The binder, an antibody Fv, covers a patch of strands and loops on LptA, a periplasmic lipopolysaccharide transport protein from an unclassified gammaproteobacterium. This surface mixes exposed hydrophobic side chains with acidic and basic ones, and it includes the C-terminal tail of the sequence shown, which may be only part of the protein.

Target sequence: MSTAEDQVFKYLLFGLLFPVKGSGLESDQWQPIRIQADSAEIIEERGLSIYKGDVSIVQGSLQINAETVEIKSEDRKILEVLALSNVGSKKLARFRQTLSNDGEEIFAEAKKISYMVQEGHLTLNGQAKLEQREDIFSGEMLFYDINRGSVNLESGSPKGRINMTISPKEKL

Starting binder: VH: EVQLVESGGDLVKPGGSLKLSCAASRFDFSSKRMSWVRQTPDKRLEWVATITPLGLPTYYPDSVKGRFTISRDNAKNTLYLQMSSLRSEDTAMYYCARQVEKIVAYWGQGTSVTVSS VL: DVVMTQTPLSLPVSLGDQASISCRSSQSLLNSDGINMLHWYLQKPGQSPKVLMYKVSNRASGVSDRFSGSGSGTDFTLKISRVEAEDLGVYFCSQSITNHITFGAGTKLELK

Backbone model:
Amino acid sequence: MSTAEDQVFKYLLFGLLFPVKGSGLESDQWQPIRIQADSAEIIEERGLSIYKGDVSIVQGSLQINAETVEIKSEDRKILEVLALSNVGSKKLARFRQTLSNDGEEIFAEAKKISYMVQEGHLTLNGQAKLEQREDIFSGEMLFYDINRGSVNLESGSPKGRINMTISPKEKL
Amino acid sequence: EVQLVESGGDLVKPGGSLKLSCAASRFDFSSKRMSWVRQTPDKRLEWVATITPLGLPTYYPDSVKGRFTISRDNAKNTLYLQMSSLRSEDTAMYYCARQVEKIVAYWGQGTSVTVSS
Amino acid sequence: DVVMTQTPLSLPVSLGDQASISCRSSQSLLNSDGINMLHWYLQKPGQSPKVLMYKVSNRASGVSDRFSGSGSGTDFTLKISRVEAEDLGVYFCSQSITNHITFGAGTKLELK
């Protein structure tokens, strides 16, 4: 199974492609980013911000919730959002975003969620679950490519087993 | 085949609260989007809430947002609607429903809620 | 929210008649996959609504081929080729182009 990054490189190298539907609402990236937390620590020399306490991040339809969120930035551009649950807590980190004007959404939860903003990549680690449409994926580690709307299970890292619930198309 | 049985409808005063339940059976409840739809006395249908399989996200029309909360217990195959700050216009028959591809495909028999002084 | 307008609101018929019900939406129901998210429900007296047609022209299981649906974008029609007693009740159109579902006011199909 190839990685999502390999497939993304192949598409991008061929130039003109139709716009990819399902890569998040086109307008999300232009919306203001709103952050709520109990506390924040800004470490400007490392481009790092650390938010703690029932953190909520919203940008348009994109929402991230966690006990701790670390944001890495460079030149006022967010590079990575790392959402973390507390050790031993049953409260998982959560990510959701509307993928298209049809209102299709993804929802993800895990002990740790890494969102690579420029690449549109999610990495879910620890009690990971991802729901897309009516399909549910779970395991120790999952990779999701927002731009392709696809789950990728082989990124060259973790050794967990995965579970998939694929809902058959139902005729009414 | 799909079975949805609502309960908890009652007469309540304006400003009151009420929690509706829906027992689901004969399908894999935990993997399905579920909704509440109400029918007012003038027979109009209004969708009031949707919940995804994992319990989030949830969706509401403006008419009930902030007052109604949909929830589910997948271990008990039960859907809930917590209603608060009830108004006379919330008087309706409340149906539990299962979606298929955002189509309200299966409906229960309904439970009646009346909000009156 | 998408407003759904049904006409007529009451449709008196004789058994064996053709019947036609119109549904119009305030915005296009065509999704990014090229599918119109317009559905029809029938509520028979004393019963809950049941899905009759979905995605314009697909009949739900057990629905007679006397029912047909057509239309696209904002303008849709349900037709019954020969009305039977079991067809009597209230017909609702509905859209689900987004997660915010809305319904038409209903059309009561009743005997003259």

Structures and outcomes alike are computed, not measured, with each mutation's effect inferred from the predicted interface. Binder residues carry HC or LC for the heavy or light chain, and all other residues belong to the target. Numbering is sequential along each chain and follows no antibody scheme. Each design is built on and compared with the reference, the best design so far, which is initially the starting binder.

## Design 1: HC S31A

In simulations of the complex, the HC S31A variant is predicted to bind about as favorably as the reference. HC Ser31, in CDR-H1, only grazes the target's Glu134, Ile136 and Ser167. Alanine does the same and also brushes Thr165, so the serine hydroxyl seems to contribute little here. The mutation is not kept.

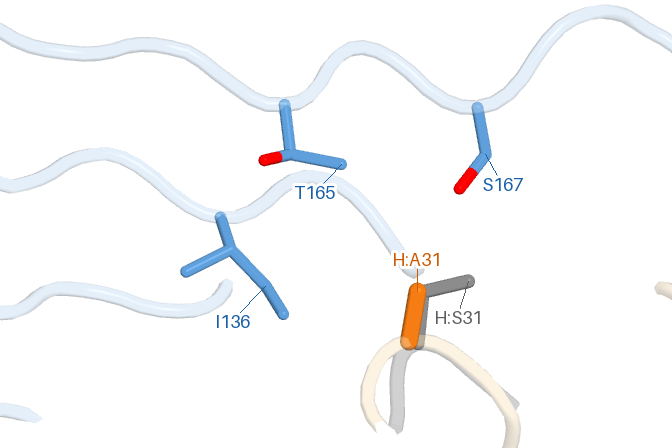
HC S31A beside target Ile136, Thr165 and Ser167, with the old side chain in gray, the new one in orange and target residues in blue. In every panel, a dashed line is a polar contact in that particular model; the discussion ignores those that don't recur across predictions.

## Design 2: LC N31Y

After LC N31Y, the predicted affinity for the target is lower. LC Asn31, in CDR-L1, rests against Asp102 in a target loop. The tyrosine variant cannot be placed reliably, but a bulky ring may be a poor substitute for a compact amide beside this acidic residue. Asparagine stays.

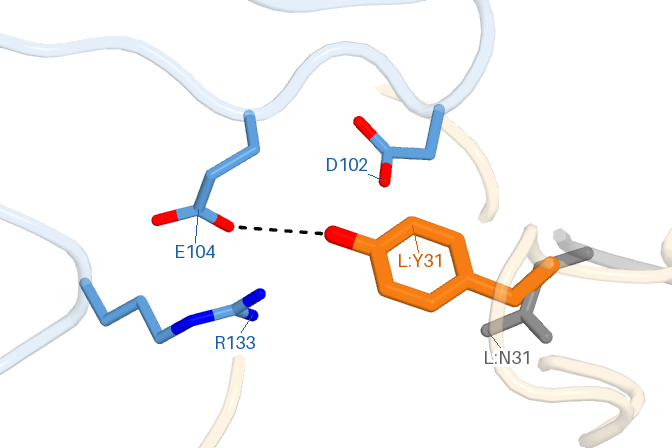
LC N31Y with target Asp102, Glu104 and Arg133.

## Design 3: LC N31Q + LC Y54M

Here LC N31Q + LC Y54M is examined, and predicted binding is greatly diminished. In the reference, LC Asn31 meets Asp102, while the framework residue LC Tyr54 lies against the target's terminal Leu172. Glutamine lengthens the amide, and methionine replaces a flat ring with a flexible chain. Either could disturb the fit, but no dependable structure emerges and their effects cannot be separated. Both are dropped.

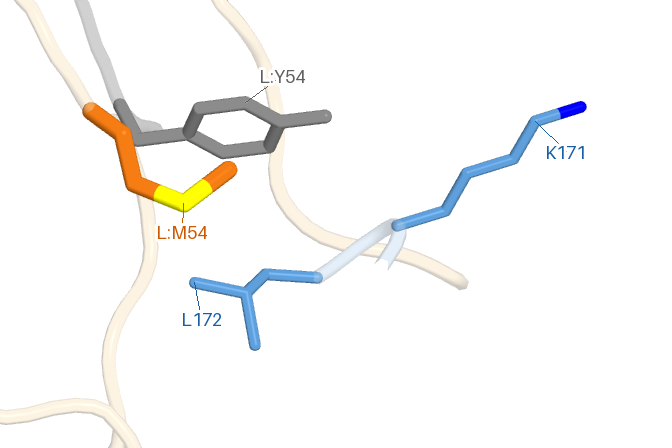
LC Y54M with target Lys171 and Leu172.

## Design 4: HC S31F + HC P53E

For the HC S31F + HC P53E variant, predicted affinity falls relative to the reference. HC Ser31 lies at the margin of the interface, and HC Pro53, in CDR-H2, sits against Glu131 and Ile136. The variant's pose is uncertain. Glutamate could repel Glu131 or remove the loop restraint that proline supplies, and phenylalanine could crowd the margin. Neither is tested alone, and neither is kept.

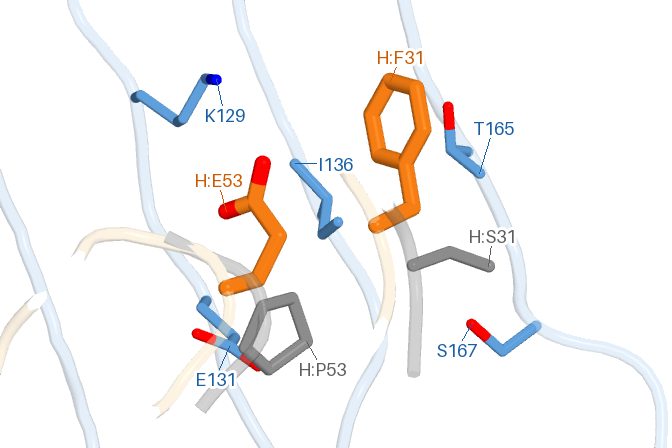
HC S31F + HC P53E with target Lys129, Glu131, Ile136, Thr165 and Ser167.

## Design 5: HC L54Y

The HC L54Y variant is modelled to bind less favorably than the reference. HC Leu54, in CDR-H2, makes nonpolar contact with Phe107 and Lys129 on the target's strands. With tyrosine there is no trustworthy pose to inspect. One possibility is that its hydroxyl finds no partner in this setting, since burying an unpaired polar group is costly. The reference is unchanged.

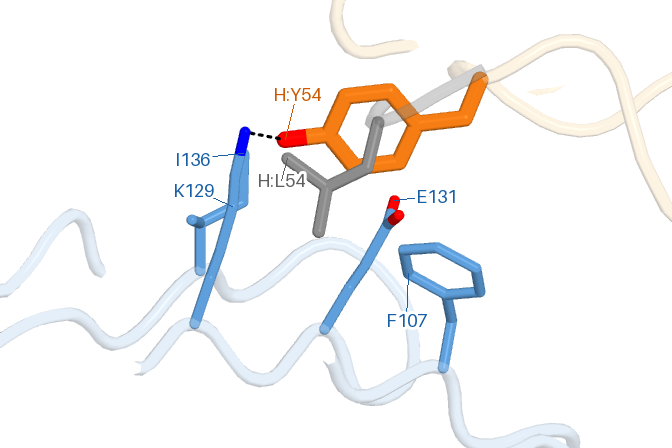
HC L54Y with target Phe107, Lys129, Glu131 and Ile136.

## Design 6: HC T52I + LC S32T

After HC T52I + LC S32T, the computed affinity is about the same. HC Thr52, in CDR-H2, hardly reaches Glu131, whereas isoleucine settles against Phe107. In CDR-L1, threonine retains one kind of hydrogen bond that LC Ser32 makes to Asp102 and rests against that residue, but the backbone bond disappears. HC Leu56 also loses its contact with Phe107, and HC Tyr59 its packing against Glu105. Gains and losses may cancel, and the pair is set aside.

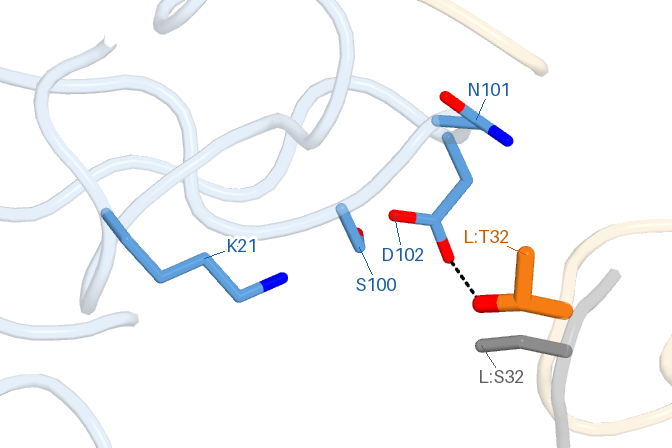
LC S32T with target Lys21, Ser100, Asn101 and Asp102.

## Design 7: HC I103F

With HC I103F, binding to the target is predicted to diminish. HC Ile103, in CDR-H3, is one of several side chains gathered around Leu172. Phenylalanine is also hydrophobic, but larger and flatter, so shape may matter here as much as nonpolar character. The model is too uncertain to confirm this, and isoleucine stays.

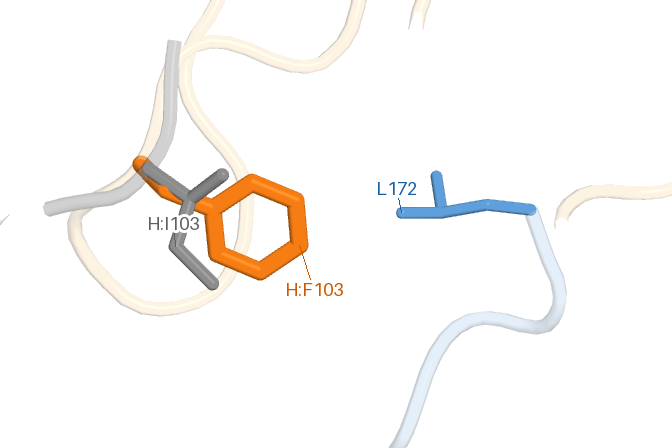
HC I103F with target Leu172.

## Design 8: HC R98G

For the HC R98G variant, the expected affinity falls. HC Arg98, at the base of CDR-H3, forms a salt bridge with Glu170 in the target's tail. Glycine cannot make that bridge and may also loosen the loop. Both are plausible causes, although the variant yields no reliable structure. Arginine is retained.

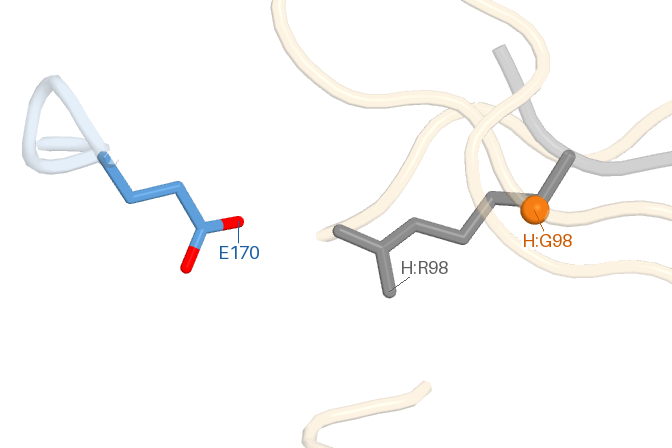
HC R98G with target Glu170.

## Design 9: LC S32K

In simulations, the LC S32K variant is predicted to bind less favorably than the reference. LC Ser32 hydrogen-bonds to Asp102 through both its backbone and its side chain. Lysine offers a complementary charge, yet its placement is unresolved. Given that threonine is tolerated in Design 6, a short hydroxyl side chain may suit this close approach better than a long, charged one. The mutation is discarded.

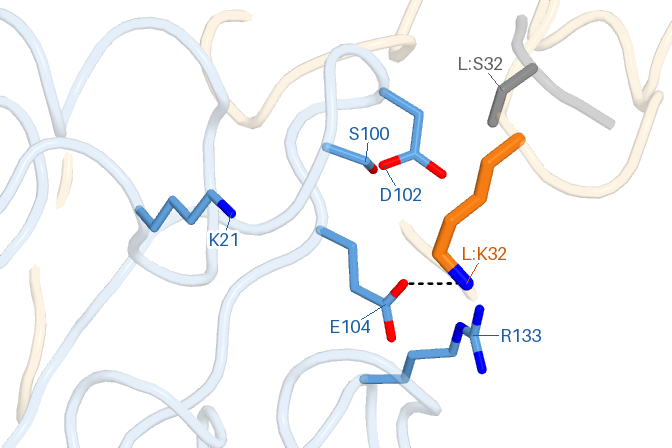
LC S32K with target Lys21, Ser100, Asp102, Glu104 and Arg133.

## Design 10: HC L54M

After HC L54M, the predicted affinity is essentially the same. Methionine preserves the contacts of HC Leu54 with Phe107 and Lys129 and extends to Glu109 and Glu131, while HC Leu56 loses touch with Arg94. The position apparently accepts another nonpolar side chain, but touching more residues brings no net benefit. The reference keeps leucine.

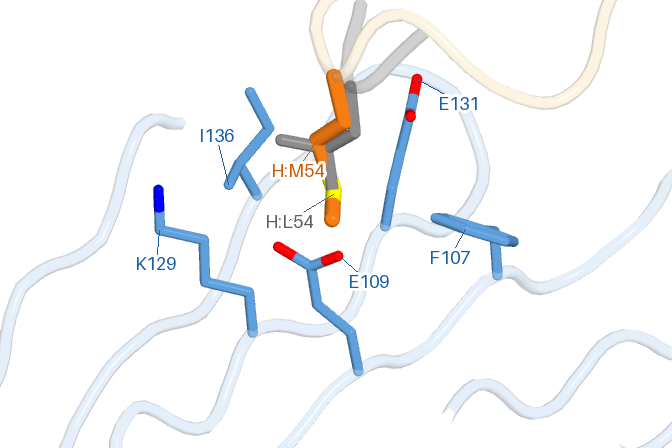
HC L54M with target Phe107, Glu109, Lys129, Glu131 and Ile136.

## Design 11: HC Y106K

Here the mutation is HC Y106K, and predicted binding is diminished. HC Tyr106, at the end of CDR-H3, hydrogen-bonds to Glu170 and lies against Leu172. Lysine could in principle pair with the glutamate, but it lacks the ring that lets tyrosine present a polar tip and a nonpolar face together. That explanation is tentative because the pose is poorly defined. Tyrosine remains.

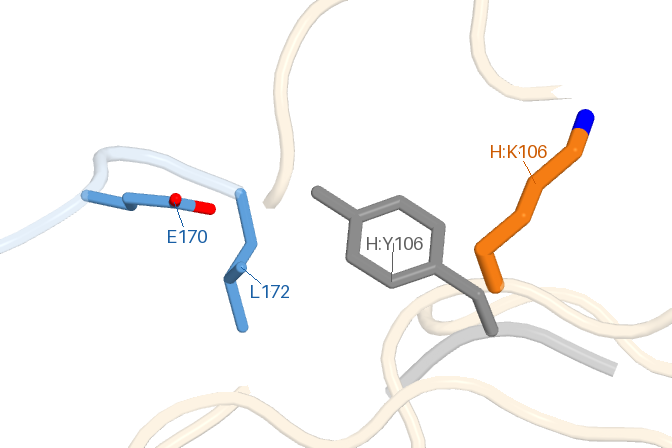
HC Y106K with target Glu170 and Leu172.

## Design 12: HC P57E

For the HC P57E variant, predicted affinity rises sharply relative to the reference. HC Pro57, in CDR-H2, simply rests against Arg96 and Phe107. Glutamate keeps the Phe107 contact and forms salt bridges with both Arg94 and Arg96, supplying a negative charge to two arginines that lie side by side on a strand.

The surrounding loop adjusts too. HC Leu54 gains a backbone hydrogen bond to Glu131, and HC Leu56 trades its packing against Arg94 for a backbone hydrogen bond while also reaching Glu109. Packing is lost between HC Pro53 and Glu131 and between HC Tyr59 and Glu105. The charge pairing probably drives the gain, perhaps helped by a backbone freed from proline. This design becomes the reference.

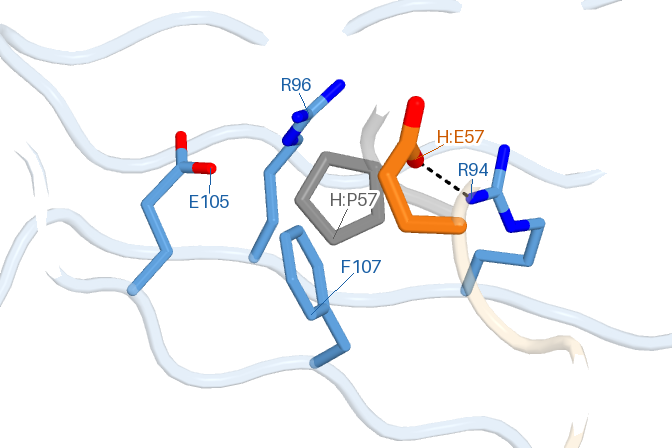
HC P57E with target Arg94, Arg96, Glu105 and Phe107.

## Design 13: HC T52L + LC N31R

The HC T52L + LC N31R variant is predicted to bind less favorably than the new reference. HC Thr52 now touches Phe107 and hydrogen-bonds to Glu131, whereas leucine contacts both but cannot make the bond. Arginine lies against Asp102 as LC Asn31 does, without forming a salt bridge. HC Pro53 regains contact with Glu131, but HC Leu56 leaves Leu130 and LC Ser32 loses a hydrogen bond to Asp102. The missing polar bonds may explain the decline, though neither mutation is isolated. Both are dropped.

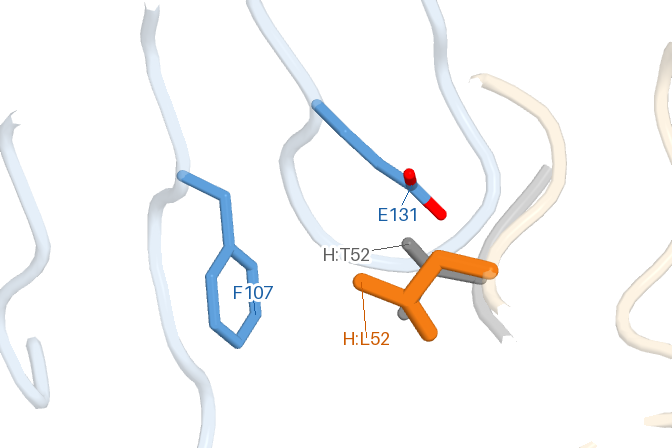
HC T52L with target Phe107 and Glu131.

## Design 14: LC D33K

After LC D33K, the modelled affinity is about the same. LC Asp33, in CDR-L1, starts out near the like charge of Asp102 and makes only slight contact with it in the current reference. Lysine ends up near Arg133, and HC Leu56 loses its Leu130 contact. Reversing the charge seems to exchange one unfavorable neighbor for another, and it is not carried forward.

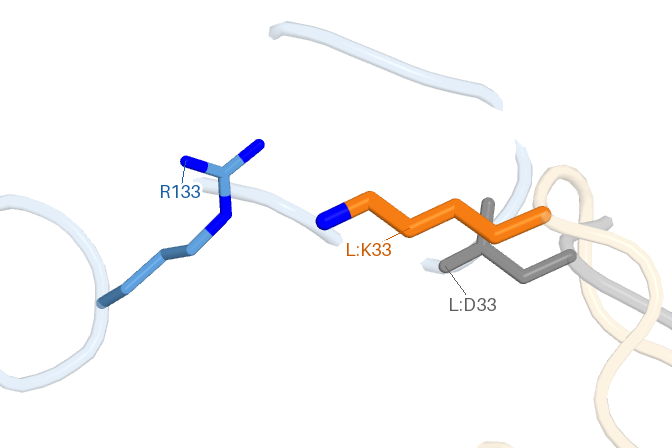
LC D33K with target Arg133.

## Design 15: HC L54F + LC M37R

Here HC L54F + LC M37R is examined, and predicted binding is enhanced. Phenylalanine keeps the contacts that HC Leu54 now makes with Lys129, Glu131 and Ile136, including the backbone hydrogen bond to Glu131, and adds Phe137. In CDR-L1, LC Met37 has no consistent target contact, and arginine just brushes Glu104. Elsewhere, HC Ser31 settles against Ile136 and Thr165, and HC Lys32 hydrogen-bonds to Ser167. HC Leu56 loses Leu130, HC Tyr106 loses Leu172, and LC Ser32 loses a hydrogen bond to Asp102.

The ring may fill the nonpolar surface more fully, and the arginine may complement an acidic neighborhood, but credit belongs to the pair. The contrast with tyrosine in Design 5 could reflect either the hydroxyl or the other mutations now present. Both mutations join HC P57E in the reference.

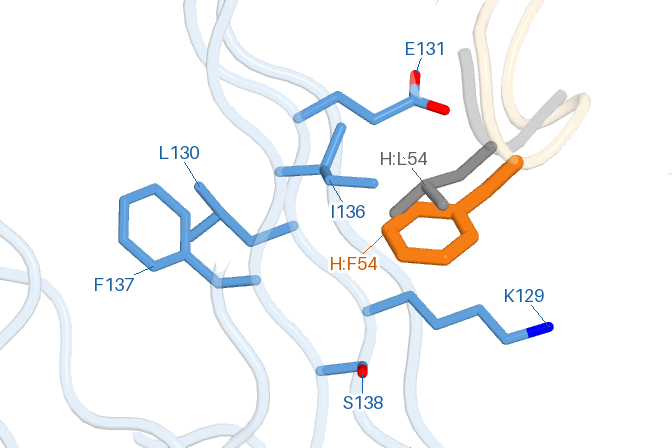
HC L54F with target Lys129, Leu130, Glu131, Ile136, Phe137 and Ser138.

## Design 16: HC L56D

For the HC L56D variant, predicted affinity falls steeply. HC Leu56, in CDR-H2, lies across Phe107, Ala108, Glu109, Lys129 and Glu131, and its backbone hydrogen-bonds to Arg94. No credible pose is obtained with aspartate. It would likely give up much of that nonpolar contact and put a negative charge near Glu109 and Glu131, although an acid is favored just one position along. Leucine stays.

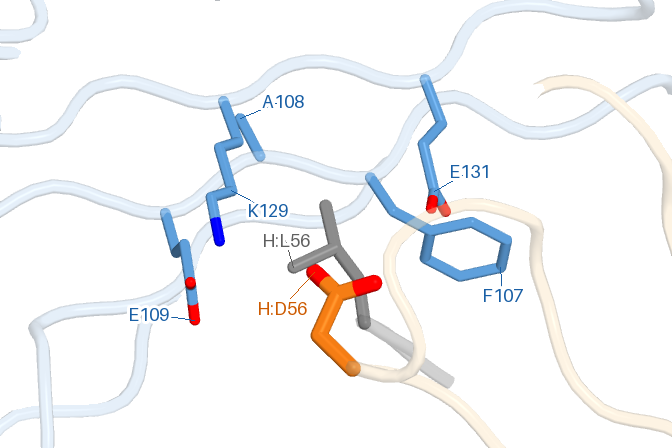
HC L56D, laid onto the reference's pose, with target Phe107, Ala108, Glu109, Lys129 and Glu131.

## Design 17: LC S61G

In simulations, the LC S61G variant is expected to bind about as favorably as the reference. LC Ser61, in CDR-L2, hydrogen-bonds to the backbone of Leu172 through both its own backbone and its hydroxyl. Glycine keeps the backbone bond, suggesting that the hydroxyl is dispensable. Meanwhile, LC Ser32 shifts its hydrogen bond from the backbone of Gly103 to that of Asn101, and LC Asp33 loses contact with Asp102. The mutation is not adopted.

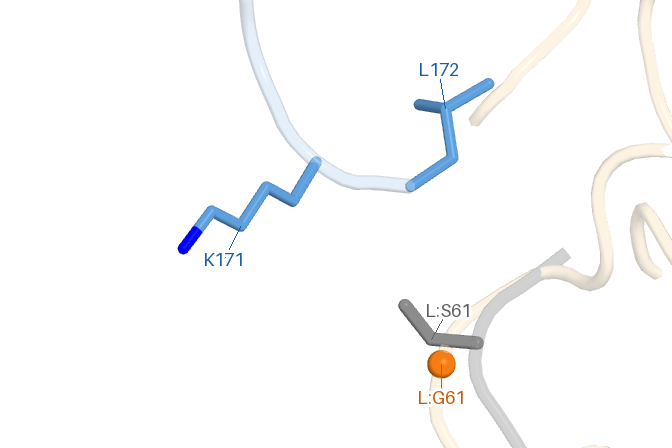
LC S61G with target Lys171 and Leu172.

## The best design and what the target favors

The best design overall is Design 15, carrying HC L54F + HC P57E + LC M37R. It is predicted to bind far more favorably than the starting binder, and its modelled interface is well defined.

Final binder: VH: EVQLVESGGDLVKPGGSLKLSCAASRFDFSSKRMSWVRQTPDKRLEWVATITPFGLETYYPDSVKGRFTISRDNAKNTLYLQMSSLRSEDTAMYYCARQVEKIVAYWGQGTSVTVSS VL: DVVMTQTPLSLPVSLGDQASISCRSSQSLLNSDGINRLHWYLQKPGQSPKVLMYKVSNRASGVSDRFSGSGSGTDFTLKISRVEAEDLGVYFCSQSITNHITFGAGTKLELK

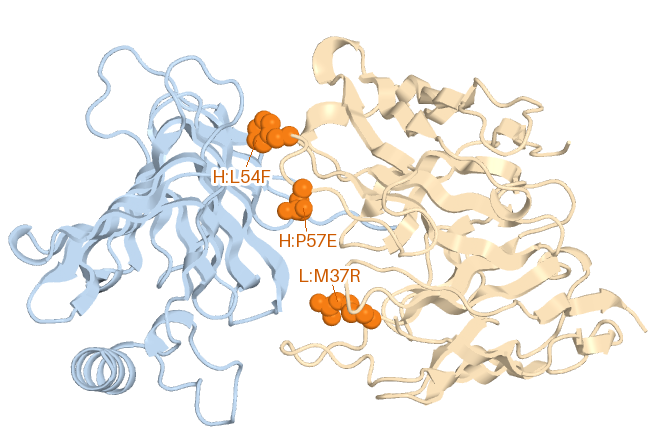
The whole final complex, with the target in pale blue, the binder in pale orange and side chains that differ from the start as orange spheres.

The predictions favor a CDR-H2 that matches the strands' alternating chemistry. The clearest gain comes from glutamate at HC 57, facing Arg94 and Arg96. Beside it, HC 56 suits leucine across Phe107 and its neighbors, and HC 54 suits a nonpolar side chain, with phenylalanine against Ile136 and Phe137 doing best when accompanied by LC Arg37. HC Thr52 supplies a hydrogen bond to Glu131.

At the tail, the predictions favor keeping HC Arg98 and HC Tyr106 as partners for Glu170, with HC Ile103 and LC Tyr54 around Leu172, although the evidence for that last tyrosine comes from a paired mutation. The Asp102 loop appears to prefer small polar residues at LC 31 and LC 32. HC 31, LC 33 and LC 61 each tolerate a substitution without gain.

The predictions argue against aspartate at HC 56, extra bulk at HC 103 or LC 31, and tyrosine at HC 54, at least in the starting background. They also discourage replacing an established hydrogen bond with lysine merely because an acidic residue is nearby.